A binder for this site has to cover exposed aromatic side chains while also satisfying the backbone polar groups and charged residues beside them. Burying a nonpolar surface is generally favorable, but a polar group stripped of water needs a new partner. The target posing this problem is a GNAT family N-acetyltransferase from Vibrio.

Target sequence: MIETERLILSPVTPEDSDIYTKLLTCAETTRYLPGGKPFSLEYIQNYVPSKVAHWSKGYGTFIVALKSKPSQKIGYAGVELVPDSSFSDIRYALLPQYQGKGYAFEASKAVLNFTLESGFVSEVYGVAVIENLASEKLLRKLGMQESAERLYDSDDLVTLSTQTRI

The binder is a 79-residue helical minibinder.

Starting sequence: SDLIEELLEELVKEFKEALKENSSSPEIMAFLTLQYQELMKKFKDEDEKKEFRALFQELLKDLQELLEAQGDYERNKPE

Co-folded model of the target and the binder:
Amino acid sequence: MIETERLILSPVTPEDSDIYTKLLTCAETTRYLPGGKPFSLEYIQNYVPSKVAHWSKGYGTFIVALKSKPSQKIGYAGVELVPDSSFSDIRYALLPQYQGKGYAFEASKAVLNFTLESGFVSEVYGVAVIENLASEKLLRKLGMQESAERLYDSDDLVTLSTQTRI
Amino acid sequence: SDLIEELLEELVKEFKEALKENSSSPEIMAFLTLQYQELMKKFKDEDEKKEFRALFQELLKDLQELLEAQGDYERNKPE
Repeated sequence: MIETERLILSPVTPEDSDIYTKLLTCAETTRYLPGGKPFSLEYIQNYVPSKVAHWSKGYGTFIVALKSKPSQKIGYAGVELVPDSSFSDIRYALLPQYQGKGYAFEASKAVLNFTLESGFVSEVYGVAVIENLASEKLLRKLGMQESAERLYDSDDLVTLSTQTRI
Repeated sequence: SDLIEELLEELVKEFKEALKENSSSPEIMAFLTLQYQELMKKFKDEDEKKEFRALFQELLKDLQELLEAQGDYERNKPE
């Protein structure tokens, strides 16, 4: 696990489907995710195992919990390989009641540092829906800069990365 | 350096222990990468950090190949 000032980050396990169900069936948390709608329970059943399996690459998704109450899962943060590409991007989501407290930045910074220090990934991307100004601001606060790369087939995205322009 | 070799041997020992406990490939890889990050803190010199990182990446690649081969062997093993 990784410890931050206020958080504990643990690699996702099959037992973490509960927090994923809360996050991915909620309209507020899924608004800016692919599809823009809550996920079905059937989809989520296959989603969590894929996040667990990604750790065979030596990096992946962490479950975020409060250090003051380690049983309280509040969301996830991680870096994953985009299928059929050489690009990895950072992904995060928190339950609504834990948003706006700097937790997403705190978790994402720890995840970013972990992933880059491992050496498996030399450049981490961040992709946000243009309307999601909070996410773009977080990515810039992590030190990411605009990138011309296209990780997803959608027109309403901003892409940033940890690598500076050549 | 002697410290780098000692720490890599520690990681191999932990890998072997995790195999004996029937831990899954994702579980083992997550644990080793986290342990490696803690061990990295023992270095102050950037050249030593670079050397340890390069050797860890090579070790992990070898261990990933072992995990793939073991999975195939166990699935094909007669009962």

At the outset, binder helix 2 lies across target Pro11, Trp55 and Phe114, while helix 3 meets the target from Glu117 to Phe120. All structures and effects described here come from computation, and none has been measured in an experiment. Each mutant is made from, and compared with, the best design so far, called the parent sequence.

## Mutant 1: Q37N

Q37N, in helix 2, is predicted to boost binding greatly. Binder Gln37 rests against target Phe114 and Glu117 and hydrogen-bonds to the Phe114 backbone. Asparagine, a methylene shorter, keeps that bond and adds one to the backbone of target Ser118, which binder Tyr36 now engages too. The shorter amide may let the helix settle more closely against this patch. Q37N enters the parent sequence.

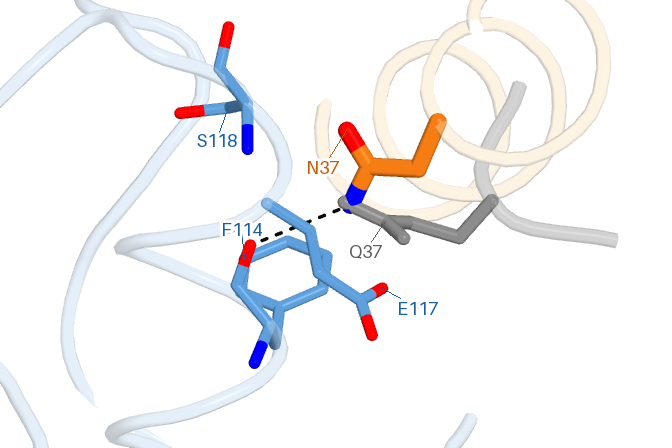
Q37N beside target Phe114, Glu117 and Ser118, with the old side chain in gray, the new one in orange and target residues in blue. In every panel, a dashed line is a polar contact in that particular model; only those that persist from model to model count as bonds in the text.

## Mutant 2: L60F and G71E

Together, the helix 3 replacements L60F and G71E are expected to enhance affinity. Binder Leu60 touches only target Phe120, whereas the phenyl ring also reaches target Lys57 and Gly58. Binder position 71 makes no lasting contact before or after. The broader ring is the likelier cause, although glutamate also favors a helix more than glycine does. Both replacements are carried forward.

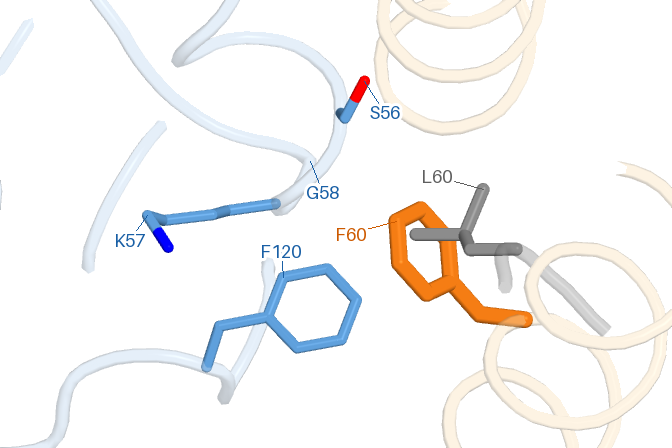
L60F with target Ser56, Lys57, Gly58 and Phe120.

## Mutant 3: Q57V and F60I

Combining Q57V and F60I in helix 3 is predicted to diminish binding. Binder Gln57 hydrogen-bonds to the backbone of target Ser118 and Gly119, which a valine side chain cannot do. Binder Ile60 still meets target Phe120 but gives up Lys57 and Gly58. Either loss could account for the result, and the parent sequence stays as it is.

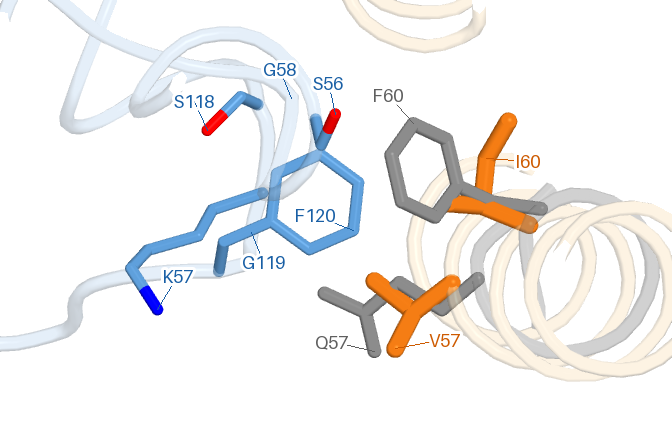
Q57V and F60I near target Lys57, Gly58, Ser118, Gly119 and Phe120.

## Mutant 4: M40N and Q57Y

The pair M40N and Q57Y is expected to reduce affinity sharply. In helix 2, binder Asn40 loses methionine's contact with target Glu117. Binder Tyr57 leans on target Phe120 without making glutamine's backbone hydrogen bonds. Nearby, binder Tyr36 and Arg53 lose their bonds to the target Glu117 backbone, and the Arg53 salt bridge to that residue breaks. The disruption thus seems to spread beyond the replaced residues, and neither is kept.

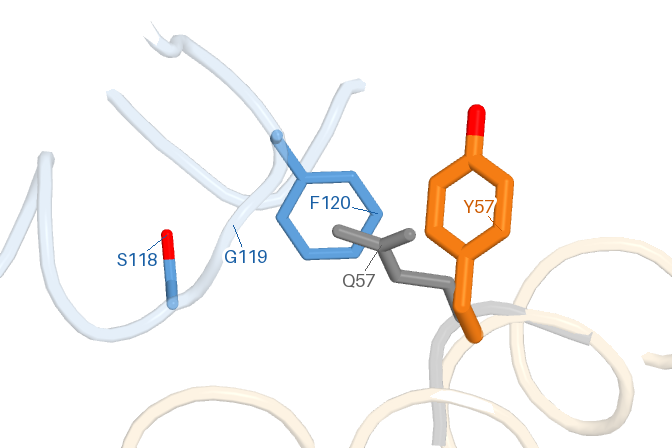
Q57Y beside target Ser118, Gly119 and Phe120.

## Mutant 5: A30G

Predicted binding is essentially unchanged by A30G in helix 2. The methyl group of binder Ala30 sits against target Pro11 and Trp55, while glycine only grazes Trp55. This small contact apparently contributes little, and the parent sequence retains alanine.

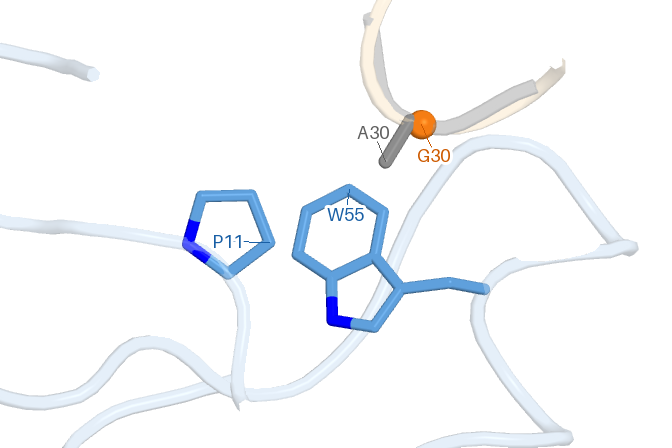
A30G with target Pro11 and Trp55.

## Mutant 6: L34Q

L34Q, in helix 2, is predicted to diminish binding. Binder Leu34 occupies a nonpolar patch formed by target Met1, Ile2, Pro11 and Phe114. Glutamine trades that packing for a hydrogen bond to the Met1 backbone, and neighboring contacts along the helix rearrange. The new bond probably cannot repay the lost hydrophobic burial, so leucine stays.

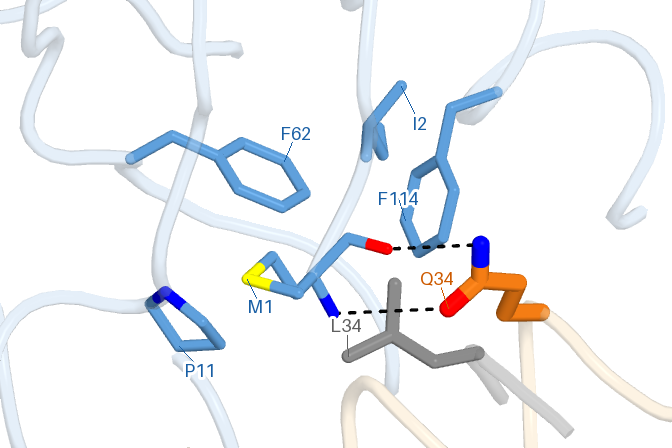
L34Q among target Met1, Ile2, Pro11, Phe62 and Phe114.

## Mutant 7: L34K and N37F

Introducing L34K with N37F is expected to reduce affinity severely. In the parent sequence, binder Leu34 and Asn37 both touch target Phe114. The mutant cannot be placed reliably on the target, so its contacts are unknown. A charge in a nonpolar patch and a bulky ring in place of a small amide are both plausible causes. The pair is dropped.

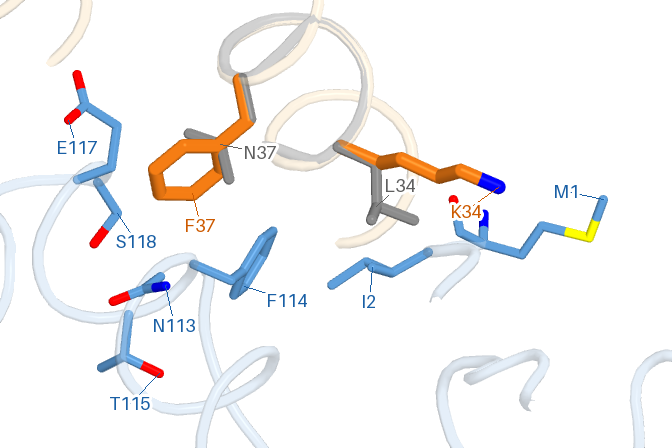
L34K and N37F, overlaid on the parent's pose, near target Met1, Ile2, Phe114, Glu117 and Ser118.

## Mutant 8: Q57W

On its own, Q57W is predicted to diminish binding greatly. The indole touches target Phe120, but glutamine's hydrogen bonds to the backbone of target Ser118 and Gly119 disappear. As in mutant 4, binder Tyr36 and Arg53 lose their polar links to target Glu117. A single replacement is enough to cause this, suggesting that a large ring at binder position 57 displaces the surrounding network. Gln57 is retained.

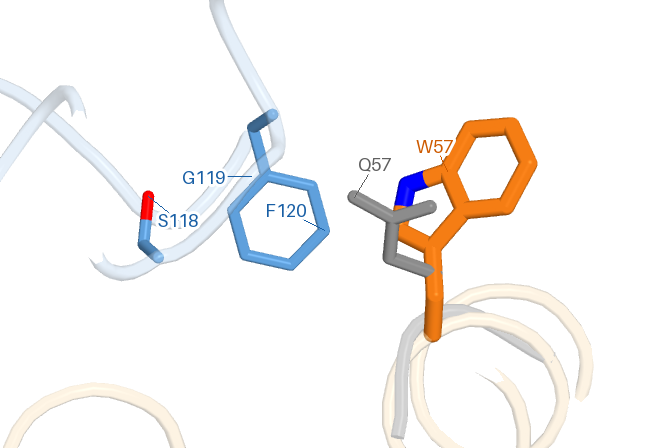
Q57W next to target Ser118, Gly119 and Phe120.

## Mutant 9: N37L and F60R

N37L paired with F60R is expected to reduce affinity. Binder Leu37 extends its contacts from target Phe114 to Glu117 and Ser118, while binder Arg60 holds target Phe120 but loses Lys57 and Gly58. The polar links from binder Tyr36 and Arg53 to target Glu117 again vanish. Leucine may crowd that region, or the missing ring may matter more. Neither replacement is adopted.

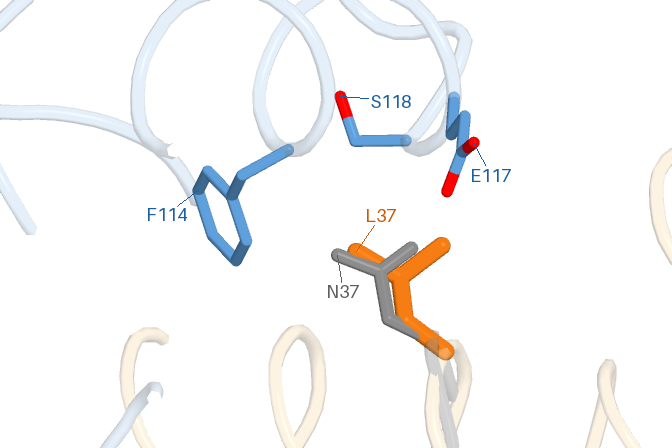
N37L with target Phe114, Glu117 and Ser118.

## Mutant 10: M40K

The single replacement M40K is predicted to diminish binding. Like methionine, binder Lys40 lies against target Glu117, and it adds a salt bridge. However, binder Arg53 loses its own salt bridge there, and both it and binder Tyr36 release the Glu117 backbone. Lysine appears to compete for a partner that is already engaged, a reminder to weigh each new interaction against those it displaces. Met40 stays.

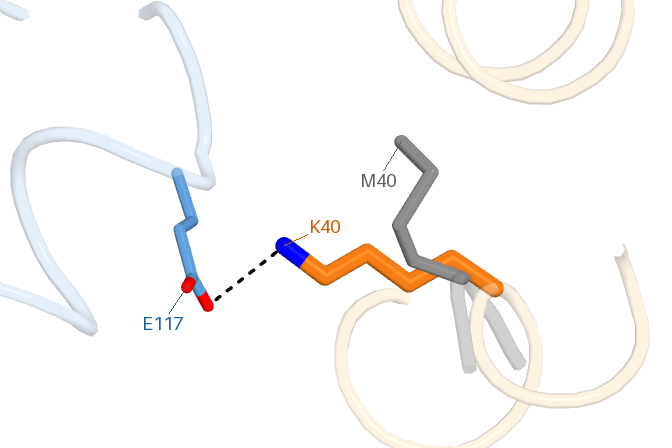
M40K beside target Glu117.

## Mutant 11: L34V and N37V

Making both L34V and N37V is expected to enhance affinity. Binder Val34 keeps target Met1, Pro11 and Phe114 and exchanges Ile2 for Phe62. Binder Val37 touches target Ser118 as well as Phe114. Elsewhere, binder Tyr36 gains a hydrogen bond to the target Ser118 backbone, while binder Thr33 loses its bond to target Gly58. Compact nonpolar side chains may seat helix 2 more snugly, though their separate contributions are unknown. Both join the parent sequence.

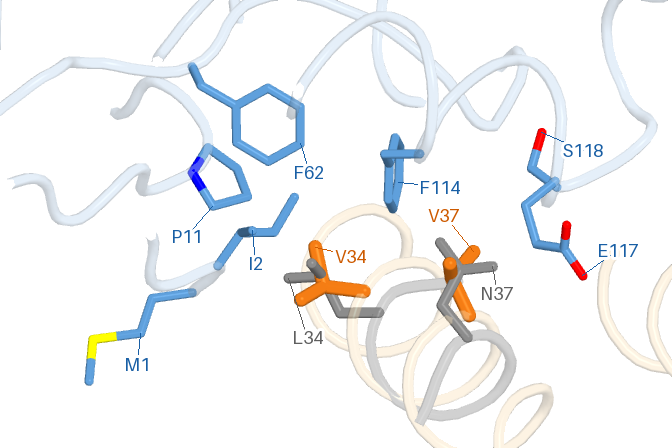
L34V and N37V among target Met1, Pro11, Phe62, Phe114 and Ser118.

## Mutant 12: P26G and M29L

With P26G and M29L, early in helix 2, expected affinity stays about level. Binder Pro26 rests on target Val52 and Ala53, whereas glycine only brushes that region. Binder Leu29 meets target Ser56 in place of methionine's faint contact with Trp55, and binder Glu27 no longer sits close to the like charge of target Glu15. Gains and losses may cancel, and the parent sequence is unchanged.

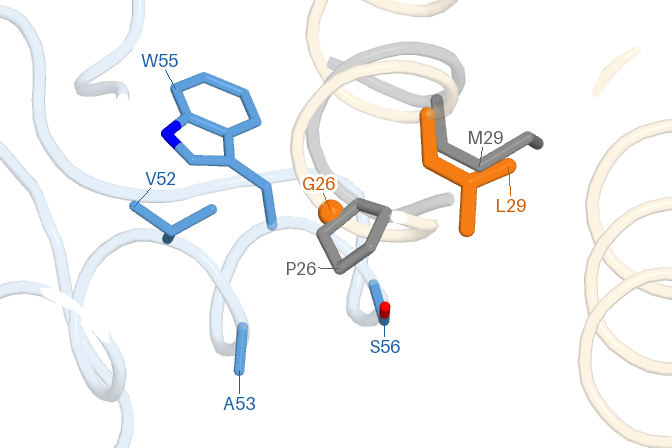
P26G and M29L near target Val52, Ala53, Trp55 and Ser56.

## Mutant 13: T33F and F60M

T33F in helix 2, together with F60M, is predicted to diminish binding strongly. Binder Thr33 fits against target Gly58 and Phe114. The much larger Phe33 leaves Phe114 and spreads over target Trp55, Ser56, Gly58 and Phe120, much of the surface that binder Phe60 covers in the parent. Binder Met60 finds no stable contact, and the whole binder shifts. The new ring may force that movement, although losing Phe60 could also contribute. Neither is kept.

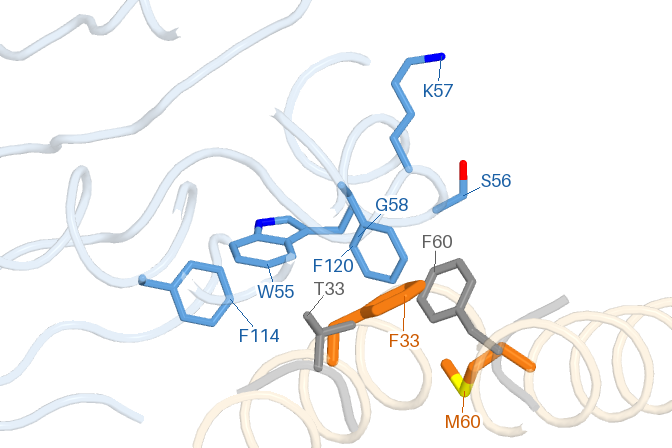
T33F and F60M with target Trp55, Ser56, Gly58, Phe114 and Phe120.

## Mutant 14: L19V and E48L

L19V in helix 1 and E48L in helix 3 leave predicted binding much the same. Neither binder position engages the target persistently, with the old side chain or the new, which fits the neutral result. The parent sequence stands.

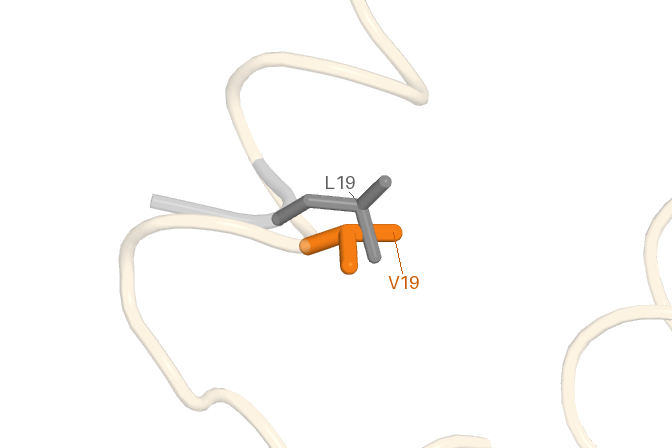
L19V, with no target residue near enough to be drawn.

## Mutant 15: V34I and F60H

The combination of V34I and F60H is expected to reduce affinity. Binder Ile34 retains target Met1, Pro11 and Phe114 but loses Phe62. Binder His60 touches only target Phe120, giving up Ser56, Lys57 and Gly58, and binder Gln57 loses its bond to the target Ser118 backbone. The smaller, more polar ring may cover this surface less well, or isoleucine may fit less neatly. Both are set aside.

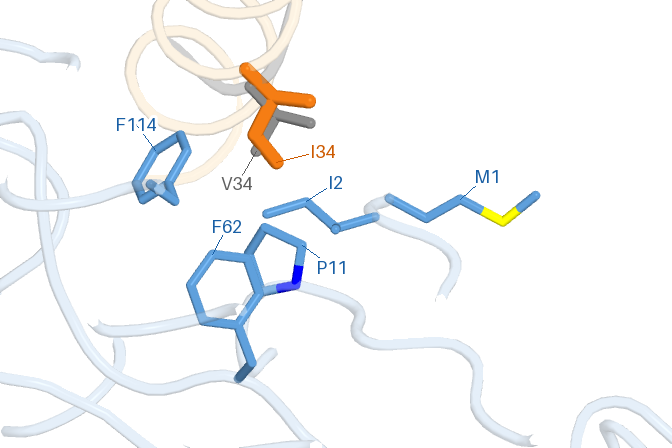
V34I among target Met1, Ile2, Pro11, Phe62 and Phe114.

## Mutant 16: L32V and Q64R

Little change in binding is predicted for L32V with Q64R. Binder position 32, in helix 2, has no regular target contact in either form. In helix 3, binder Arg64 preserves glutamine's hydrogen bond to the backbone of target Ser56, suggesting that either side chain can serve. Binder Thr33 loses contact with target Phe114 at no evident net cost. The replacements are not carried forward.

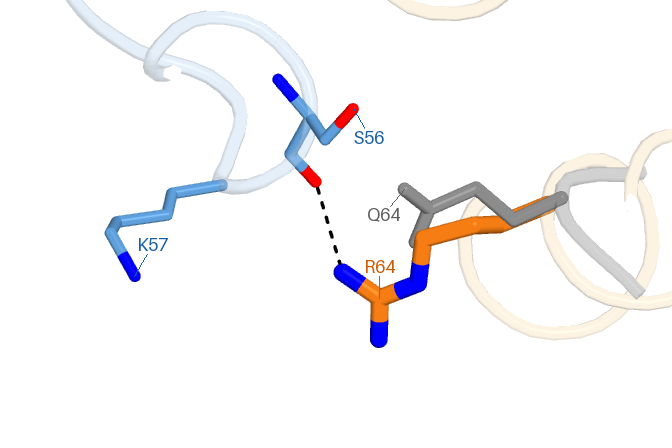
Q64R beside target Ser56 and Lys57.

## The resulting design

The best design is mutant 11, which differs from the start by L34V, Q37V, L60F and G71E. It is predicted to bind far better than the starting design, and its interface is modelled with confidence.

Final sequence: SDLIEELLEELVKEFKEALKENSSSPEIMAFLTVQYVELMKKFKDEDEKKEFRALFQELFKDLQELLEAQEDYERNKPE

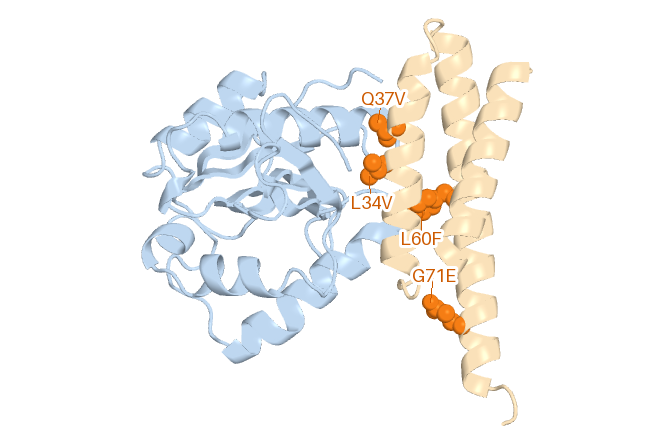
The whole final complex, with the target in pale blue, the binder in pale orange and the side chains that differ from the start as orange spheres.

## What this target wants from a binder

On helix 2, the predictions favor compact side chains. Binder position 34 prefers a nonpolar residue against target Met1, Pro11, Phe62 and Phe114. At binder position 37, asparagine is favored over glutamine, and valine at both positions is the best combination tried. Binder Thr33 completes this face.

On helix 3, the predictions favor phenylalanine at binder position 60, bridging target Phe120 and the Ser56 to Gly58 segment, although this position is never varied alone. Beside it, they favor polar side chains that reach the target backbone: binder Gln57 for target Ser118 and Gly119, and binder Arg53 for target Glu117, with which it also forms a salt bridge.

The predictions argue against a polar residue at binder position 34, a large aromatic at 57 and a competing lysine at 40. Bulky rings at binder positions 33 and 37 are also suspect, on the evidence of paired replacements only. Binder positions 19, 26, 29, 30, 32, 48 and 64 tolerate the replacements tried, with little change in predicted affinity.